Engineer: A phenylalanine sits in a loop just ahead of the last strand of our target, the bacterial ATP-dependent protease subunit HslV. How does the minibinder meet that site?

The target sequence is MTTIVSVRRNNQVVIAGDGQVSLGNTVMKGNAKKVRRLYHNKVLAGFAGGTADAFTLFERFESKLEMHQGHLLRSAVELAKDWRTDRMLRKLEAMLVVADAEASLIITGNGDVVQPEHDLVAIGSGGNYAQAAALALLQNTELSALEIAEKSLTIAGDICVFTNQFKTIEELNY

The starting binder is MTIHDVVERKRREAEARGLRLVPGREAEGPEEAAMVYENRNGQYKIEIEREGDEIYVHIFRRPL

Structure prediction before any mutation:
């Protein structure tokens, strides 16, 4: 179980994730890194789902990015198409958030590629808690994207039993 | 924007959160930097890297 939150504000985009891996009601790992950089360290990515599924999806997305010279939307659309139609990928229950200097996108196994409203997206078990907190902070404060993402993830961890307080954060300043 | 500009921004953010730089756990160069901040509640490891005209920051936060 996982919480991923991404915020964009003032030439900064952030993807932050917690560290908890659970099997049922048992914590299996507390320091998992669910957010990383792809495509020569230029694309930020976060993942909600099983760890083996994350590896497969990141590898496939990295291949699409290489094929399309880092074009985020084109690569995301082609991954979503493969994800929907490929027998091995179709059964994966996961969601990706990806971002570069130009765009932030959600990619799902249903073939959807969605650009988030309000420069904000949150996914995973604590995603709704993080999204509500981040939206309130975006609308009512001048905090940076980093501060909003981190505070929102902290709040989600205080509420969601499947979200801990370890954080991996990728920040791009452009 | 320079690596030093981002280092200074991270310093101001850390101070605003009541974090203190861990002595000897810092380095700054023209294309990268690294530092560790902490207080009694947690530790932040920060790595900063320039890639062309963009600056990337990786942060790992561990509760204590």
């Amino acid at each position: 179980m996982t919480t991923i939150v991404s915020v964009r504000r003032n030439n900064q985009v952030v993807i932050a994730g917690d560290g908890q891996v659970s099997l049922g009601n048992t914590v299996m790992k507390g320091n998992a890194k669910k957010v990383r950089r792809l495509y020569h360290n230029k694309v930020l990515a976060g993942f909600a789902g099983g760890t083996a599924d994350a590896f497969t999806l990141f590898e496939r997305f990295e291949s699409k990015l290489e094929m399309h010279q880092g074009h985020l939307l084109r690569s995301a659309v082609e991954l979503a198409k493969d994800w929907r139609t490929d027998r091995m990928l179709r059964k994966l229950e996961a969601m990706l958030v990806v971002a570069d200097a130009e765009a932030s996108l959600i990619i799902t196994g249903n073939g959807d590629v969605v650009q988030p409203e309000h420069d904000l997206v949150a996914i995973g078990s604590g995603g709704n808690y993080a999204q509500a907190a981040a939206l309130a902070l975006l609308q009512n404060t001048e905090l940076s994207a980093l501060e909003i993402a981190e505070k929102s993830l902290t709040i989600a961890g205080d509420i969601c039993v499947f979200t801990n307080q370890f954080k991996t954060i990728e920040e791009l300043n452009y | 924007m320079t690596i030093h500009d981002v280092v200074e921004r991270k310093r101001r953010e850390a101070e605003a959160r009541g974090l203190r730089l861990v002595p000897g756990r810092e380095a700054e160069g023209p294309e990268e930097a690294a530092m560790v901040y902490e207080n009694r509640n947690g530790q932040y490891k920060i790595e900063i890297e320039r890639e062309g005209d963009e600056i990337y920051v990786h942060i790992f936060r561990r509760p204590l």

Analyst: That residue is target Phe166, and binder Phe60, Arg62 and Pro63 gather around it. The binder's third strand pairs backbone to backbone with the target from Lys167 to Asn173, while its first helix and second strand add side-chain contacts. All structures and outcomes here come from computational predictions assessed at the interface, not from measurements.

Engineer: What does G42Y do?

Analyst: Gly42, in the binder's second strand, has no steady target contact. With tyrosine, the modelled interaction gets stronger, and this variant becomes the parent sequence. Tyr42 only grazes target Thr154 and Gln165, but binder Arg61 gains a salt bridge to target Glu150 and a hydrogen bond to Gln165, so the benefit may be indirect.

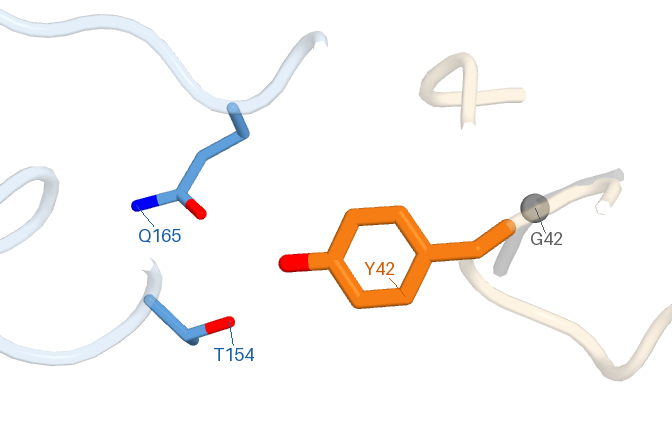
G42Y beside target Thr154 and Gln165, with the old side chain gray, the new one orange and target residues blue. These views use one predicted model apiece and draw its polar contacts as dashes; the text goes by what most predictions agree on, which may be fewer bonds.

Engineer: And K10M with E49G?

Analyst: Both binder residues form salt bridges, Lys10 from the first helix to target Glu171 and Glu49 from the second strand to target Arg37. The modelled interaction gets much weaker, and the binder cannot be placed reliably. Losing both charge pairs is a plausible cause, though neither change is isolated.

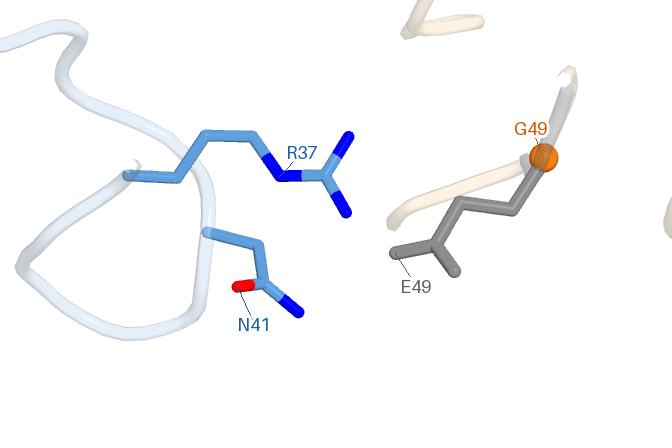
E49G, overlaid on the parent's pose, with target Arg37 and Asn41.

Engineer: What about V7K?

Analyst: Val7 lies in the binder's first helix, without a consistent target partner. The predicted interaction weakens, and the pose is uncertain. Contacts do not explain this; lysine might disturb the binder's own packing.

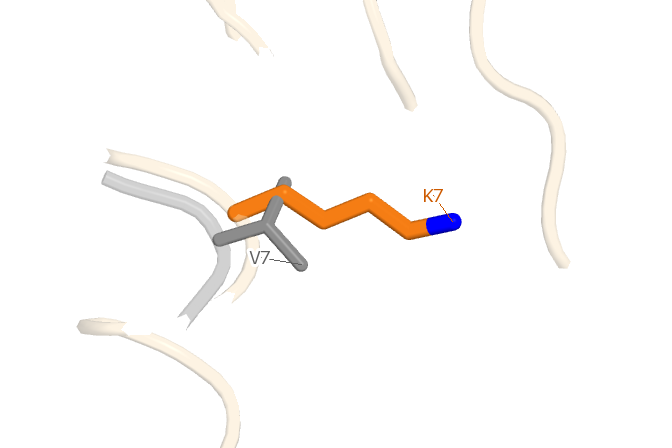
V7K, with no target residue close enough to draw.

Engineer: How does R9F with E54A fare?

Analyst: Binder Arg9 hydrogen-bonds from the helix to target Asn173, and Glu54, in the third strand, rests against target Leu172. This pair weakens the modelled interaction. Phe9 just brushes target Gln12 and Ser144, and Ala54 hardly reaches Leu172 and Asn173. A new hydrogen bond from binder Glu13 to Ser144 apparently cannot compensate.

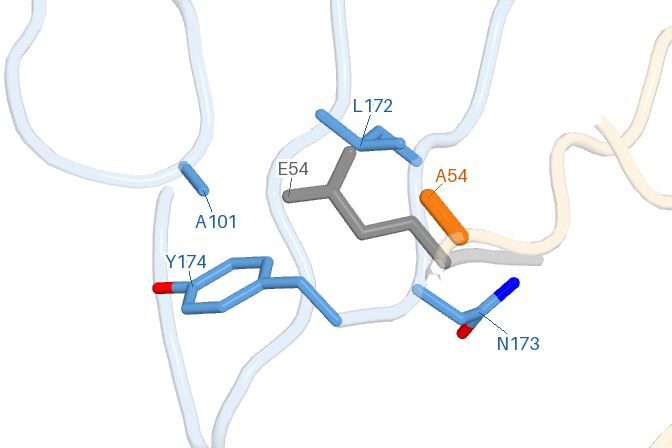
E54A with target Ala101, Leu172, Asn173 and Tyr174.

Engineer: What happens with K10L and R61K?

Analyst: Binder Lys10 pairs with target Glu171. Arg61, in the third strand, bridges to target Glu150, hydrogen-bonds to Thr154 and Gln165, and lies along Lys167. The computed interaction is far weaker, with no dependable pose. Leucine cannot form a salt bridge and lysine offers fewer hydrogen bonds than arginine, so either could contribute.

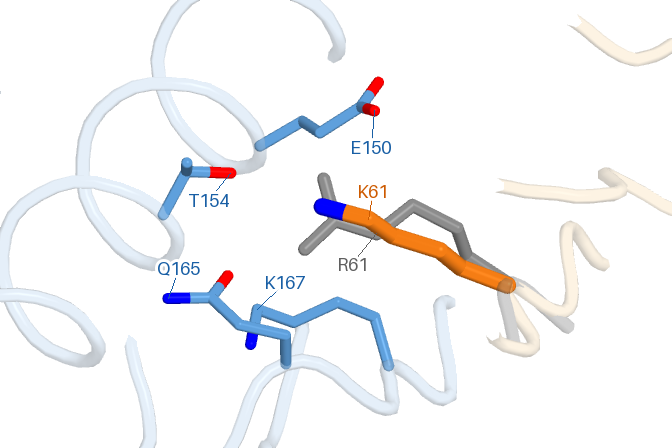
R61K, overlaid on the parent's pose, with target Glu150, Thr154, Gln165 and Lys167.

Engineer: And I55K with P63S?

Analyst: Binder Ile55 holds target Asn173 through its backbone, while Pro63, at the strand's far end, sits against target Gln165 and Phe166. The modelled interaction comes out weaker. Lys55 keeps the backbone bonds, but Ser63 makes no lasting contact, and binder Met1 leaves Asn173. Lost proline packing is a likely contributor.

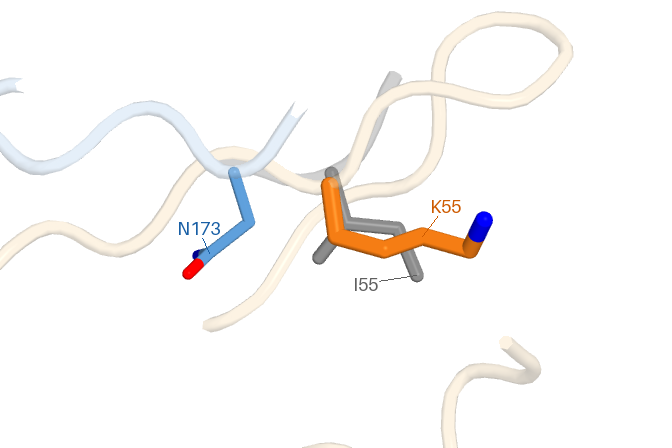
I55K with target Asn173.

Engineer: What does I59D give?

Analyst: Binder Ile59, midway along the pairing strand, touches target Leu146 and shares a backbone hydrogen bond with Ile169. Aspartate makes the predicted interaction much weaker and leaves the binder's placement unresolved. A charge is probably costly against this hydrophobic patch.

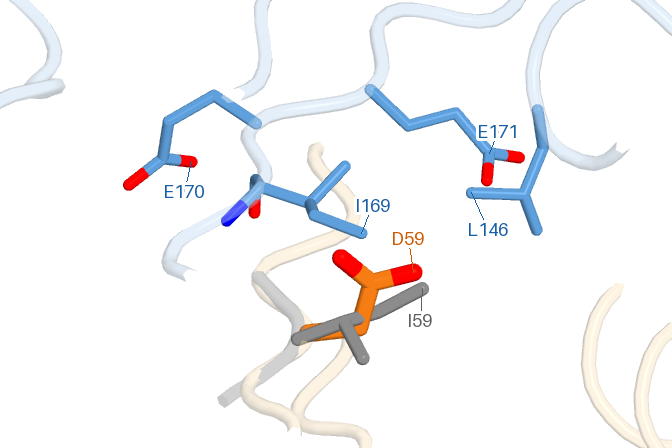
I59D, overlaid on the parent's pose, with target Leu146, Ile169, Glu170 and Glu171.

Engineer: How about R61M with R62N?

Analyst: Binder Arg61 has its polar network with target Glu150, Thr154 and Gln165, and Arg62 leans on target Phe166. The modelled interaction is about the same, so the parent sequence stays. Met61 keeps the backbone bond and packing with target Lys167, and Asn62 still meets Phe166. The network may be dispensable, or its loss offset by removing a positive charge beside Lys167.

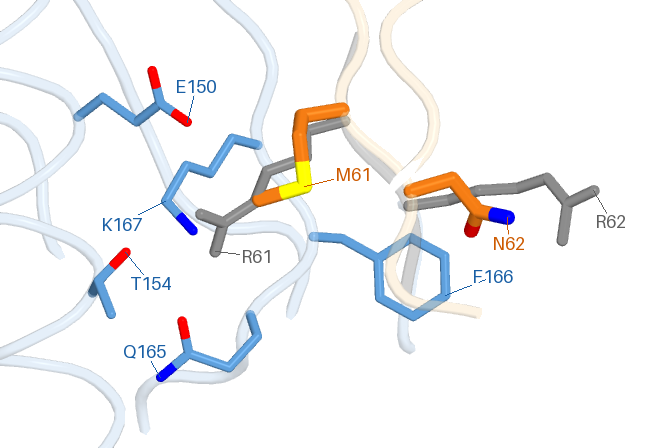
R61M and R62N with target Glu150, Thr154, Gln165, Phe166 and Lys167.

Engineer: What about Y56V?

Analyst: From the third strand, binder Tyr56 contacts target Arg37, Asn41, Lys42, Leu44 and Leu172, and hydrogen-bonds to the Lys42 backbone. Here the computed interaction gets weaker. Valine retains only Arg37 and Asn41, probably because it is too short to span this surface, and it has no hydroxyl to offer.

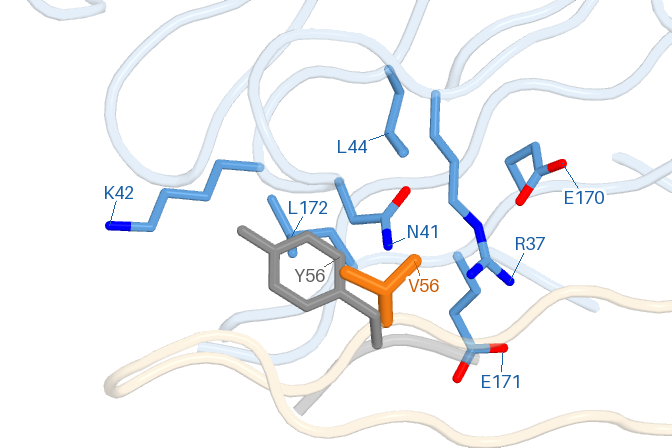
Y56V with target Arg37, Asn41, Lys42, Leu44 and Leu172.

Engineer: And P63Y?

Analyst: This replaces the binder proline that rests on target Gln165 and Phe166. The result is a weaker modelled interaction, without a trustworthy pose. Proline's compact ring and restricted backbone may suit the end of the strand better than a bulky aromatic.

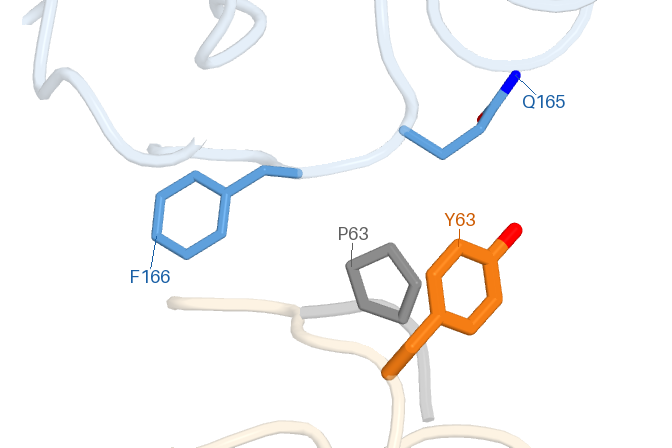
P63Y with target Gln165 and Phe166.

Engineer: What does I59V do?

Analyst: It trims one carbon from the binder side chain that meets target Leu146. The predicted interaction becomes far weaker, and no reliable arrangement emerges. Since valine and aspartate both fare badly, the position seems to need isoleucine's reach as well as its hydrophobicity.

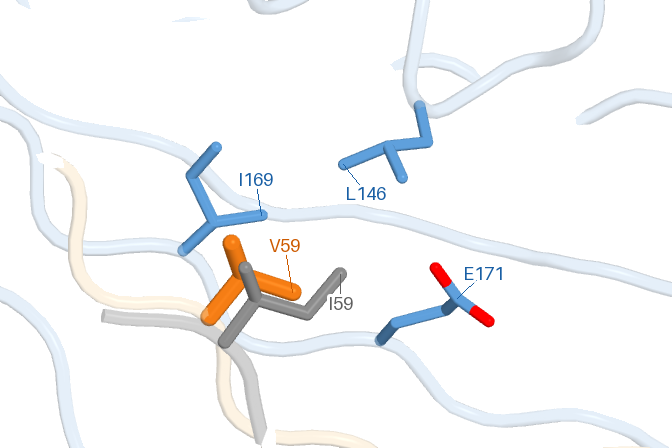
I59V with target Leu146, Ile169 and Glu171.

Engineer: How does E49Y compare?

Analyst: Binder Glu49 lies against target Arg37 in a salt bridge. The modelled interaction holds roughly level, and the change is not kept. Tyr49 hydrogen-bonds to Arg37 and contacts both it and target Asn41, while binder Ile55 loses a hydrogen bond to target Asn173. The new contacts may stand in for the charge pair.

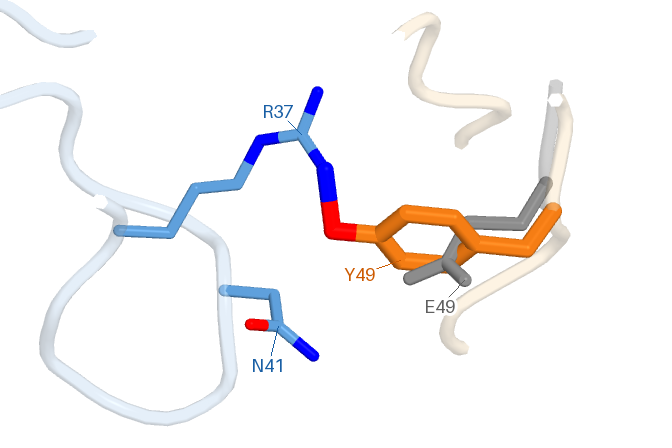
E49Y with target Arg37 and Asn41.

Engineer: And V57I with R62V?

Analyst: In the third strand, binder Val57 pairs with target Glu171 and Arg62 touches target Phe166. Together the changes weaken the computed interaction. Both new residues keep those contacts, and binder Phe60 gains target Thr168. However, binder Met1 loses target Asn173, and Tyr56 loses its bond to the target's Lys42 backbone. That suggests a small shift, attributable to neither change alone.

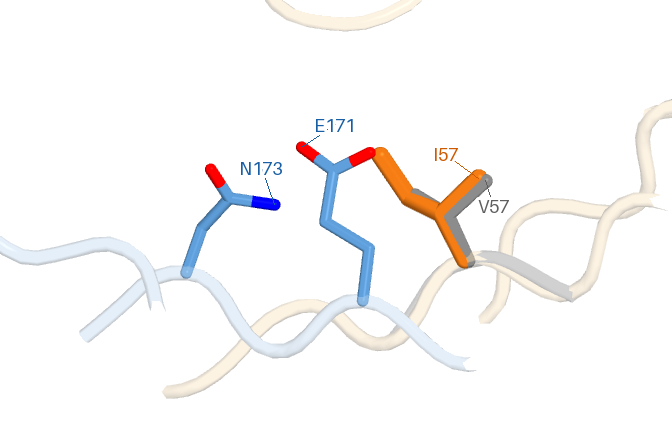
V57I with target Glu171 and Asn173.

Engineer: What about F60W?

Analyst: In the parent sequence, Phe60 reaches from the third strand to target Lys33 and Phe166. With tryptophan, the modelled interaction gets weaker. The larger ring keeps Lys33 and finds target Thr168 but gives up Phe166, suggesting that the aromatic pairing matters more than bulk.

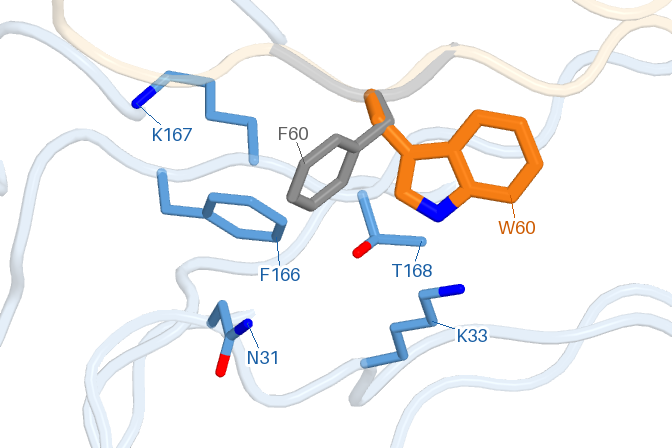
F60W with target Asn31, Lys33, Phe166, Lys167 and Thr168.

Engineer: What happens with A14F?

Analyst: Ala14, in the binder's first helix, makes no regular contact with the target. The modelled interaction gets much stronger, and A14F joins G42Y in the parent sequence. Phe14 only lightly touches target Leu146, but binder Lys10 now meets that leucine too, and Glu54 reaches target Tyr174. Binder Arg61 loses its bridge to target Glu150 and a bond to Gln165. The ring may help enclose the hydrophobic patch, though its slight contact hardly explains so large a gain.

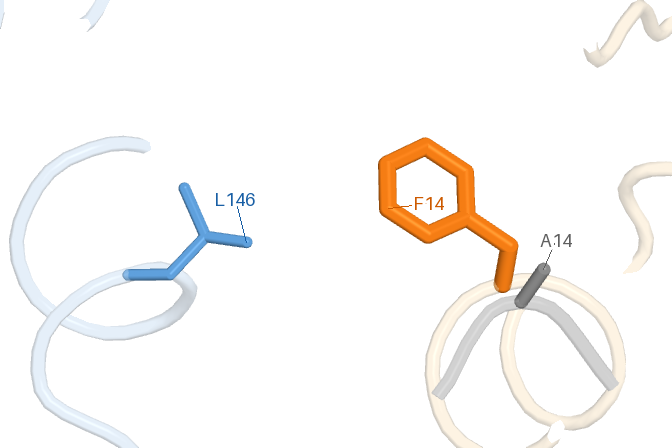
A14F with target Leu146.

Engineer: And E49D with E54Y?

Analyst: Binder Glu49 pairs with target Arg37, and Glu54 lies against target Leu172 and Tyr174. The predicted interaction strengthens, so both changes enter the parent sequence. Asp49 preserves the salt bridge, while Tyr54 spreads across target Ala101, Leu172, Asn173 and Tyr174. Binder Glu51 picks up target Asn41, and Arg61 regains target Glu150. Broader packing by the ring is a plausible reason, but the two changes share the credit.

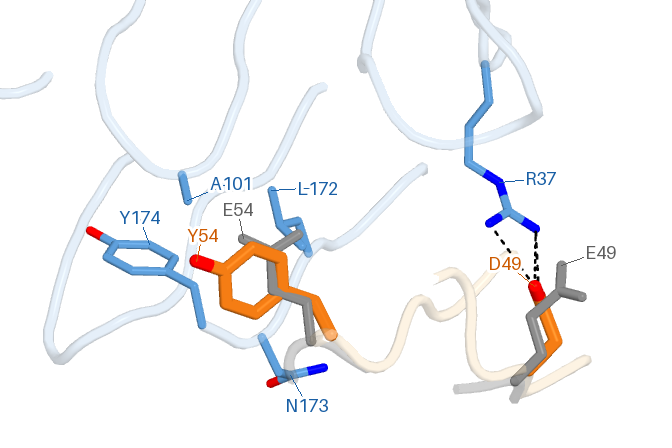
E54Y and E49D with target Arg37, Ala101, Leu172, Asn173 and Tyr174.

Engineer: How does R17Q fare?

Analyst: Arg17, on the binder's first helix, touches target Glu147 and forms a salt bridge with Glu150. The computed interaction is essentially unchanged, and arginine stays. Gln17 scarcely reaches Glu150, and binder Phe14, Tyr54 and Arg61 lose contacts with target Leu146, Asn173 and Glu150, respectively. Why those losses cost so little is unclear.

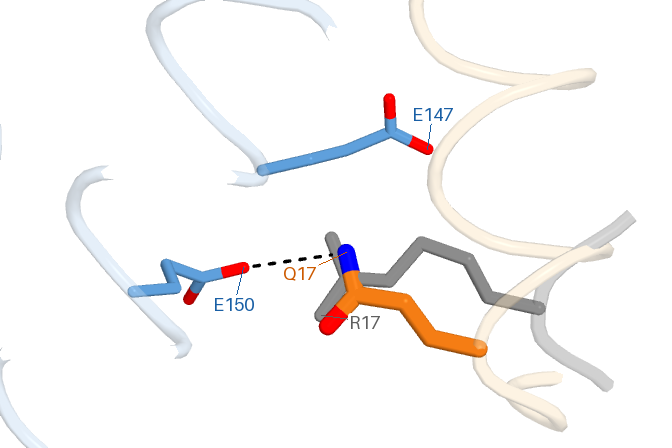
R17Q with target Glu147 and Glu150.

Engineer: What does P63I give?

Analyst: Binder Pro63 still sits against target Gln165 and Phe166. Isoleucine weakens the modelled interaction. It touches Gln165 and adds a backbone bond there, but misses Phe166. Binder Arg61 trades the target's Gln165 backbone for that of Asn164 and loses Glu150, while Tyr54 slips off target Asn173. Again, proline's shape seems to matter.

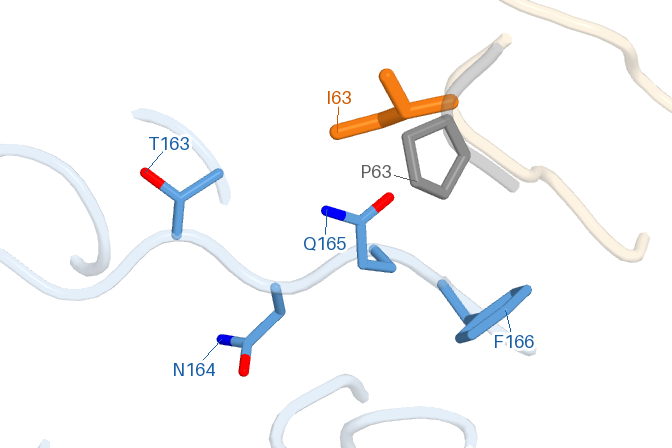
P63I with target Thr163, Asn164, Gln165 and Phe166.

Engineer: What about Y54E with H58K?

Analyst: Binder Tyr54 covers target Ala101 and Leu172 through Tyr174, and His58, on the same strand, hydrogen-bonds to target Glu170. The modelled interaction gets much weaker. Glu54 keeps only Leu172 and Tyr174, and Lys58 touches Glu170 without a hydrogen bond or salt bridge, despite its opposite charge. Both losses may contribute.

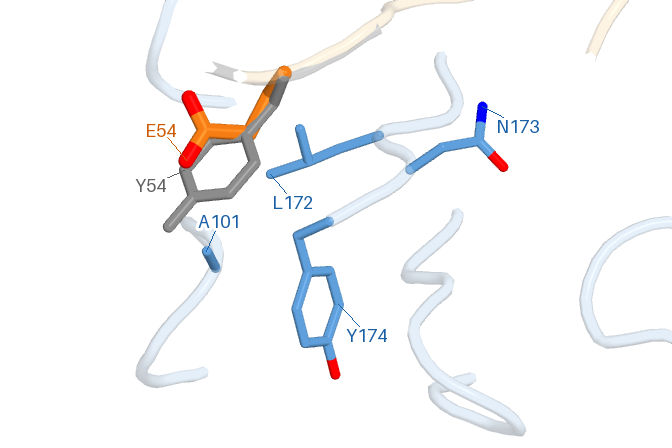
Y54E with target Ala101, Leu172, Asn173 and Tyr174.

Engineer: Which design ranks highest overall?

Analyst: The one carrying A14F, G42Y, E49D and E54Y. Its predicted interaction is far stronger than the starting binder's, and its interface is modelled with confidence.

Its sequence is MTIHDVVERKRREFEARGLRLVPGREAEGPEEAAMVYENRNYQYKIEIDREGDYIYVHIFRRPL

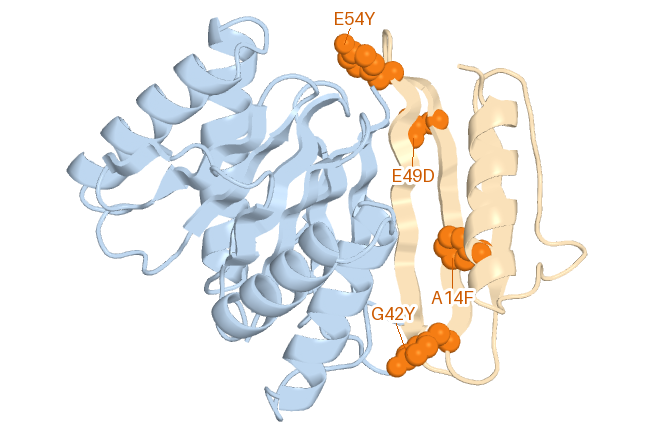
The whole final complex, with the target pale blue, the binder pale orange and side chains that differ from the start as orange spheres.

Engineer: So what does this target want from a binder?

Analyst: The predictions favor a strand paired along target Lys167 to Asn173, with closely fitted side chains. On the binder, that means Ile59 and Phe14 at target Leu146, Phe60 and Pro63 at target Phe166, and Tyr56 reaching target Leu44 and Leu172. They also favor Tyr42 near target Gln165 and, together with Asp49, Tyr54 over the target's final residues.

Among polar contacts, they support keeping binder Lys10 for target Glu171 and His58 for target Glu170, though that evidence comes from paired changes. Binder position 49 accepts an acid or tyrosine opposite target Arg37, and positions 17, 61 and 62 tolerate some neutral replacements. The predictions argue against shortening or charging Ile59, shrinking Tyr56, enlarging Phe60, replacing Pro63, or putting lysine in place of Val7.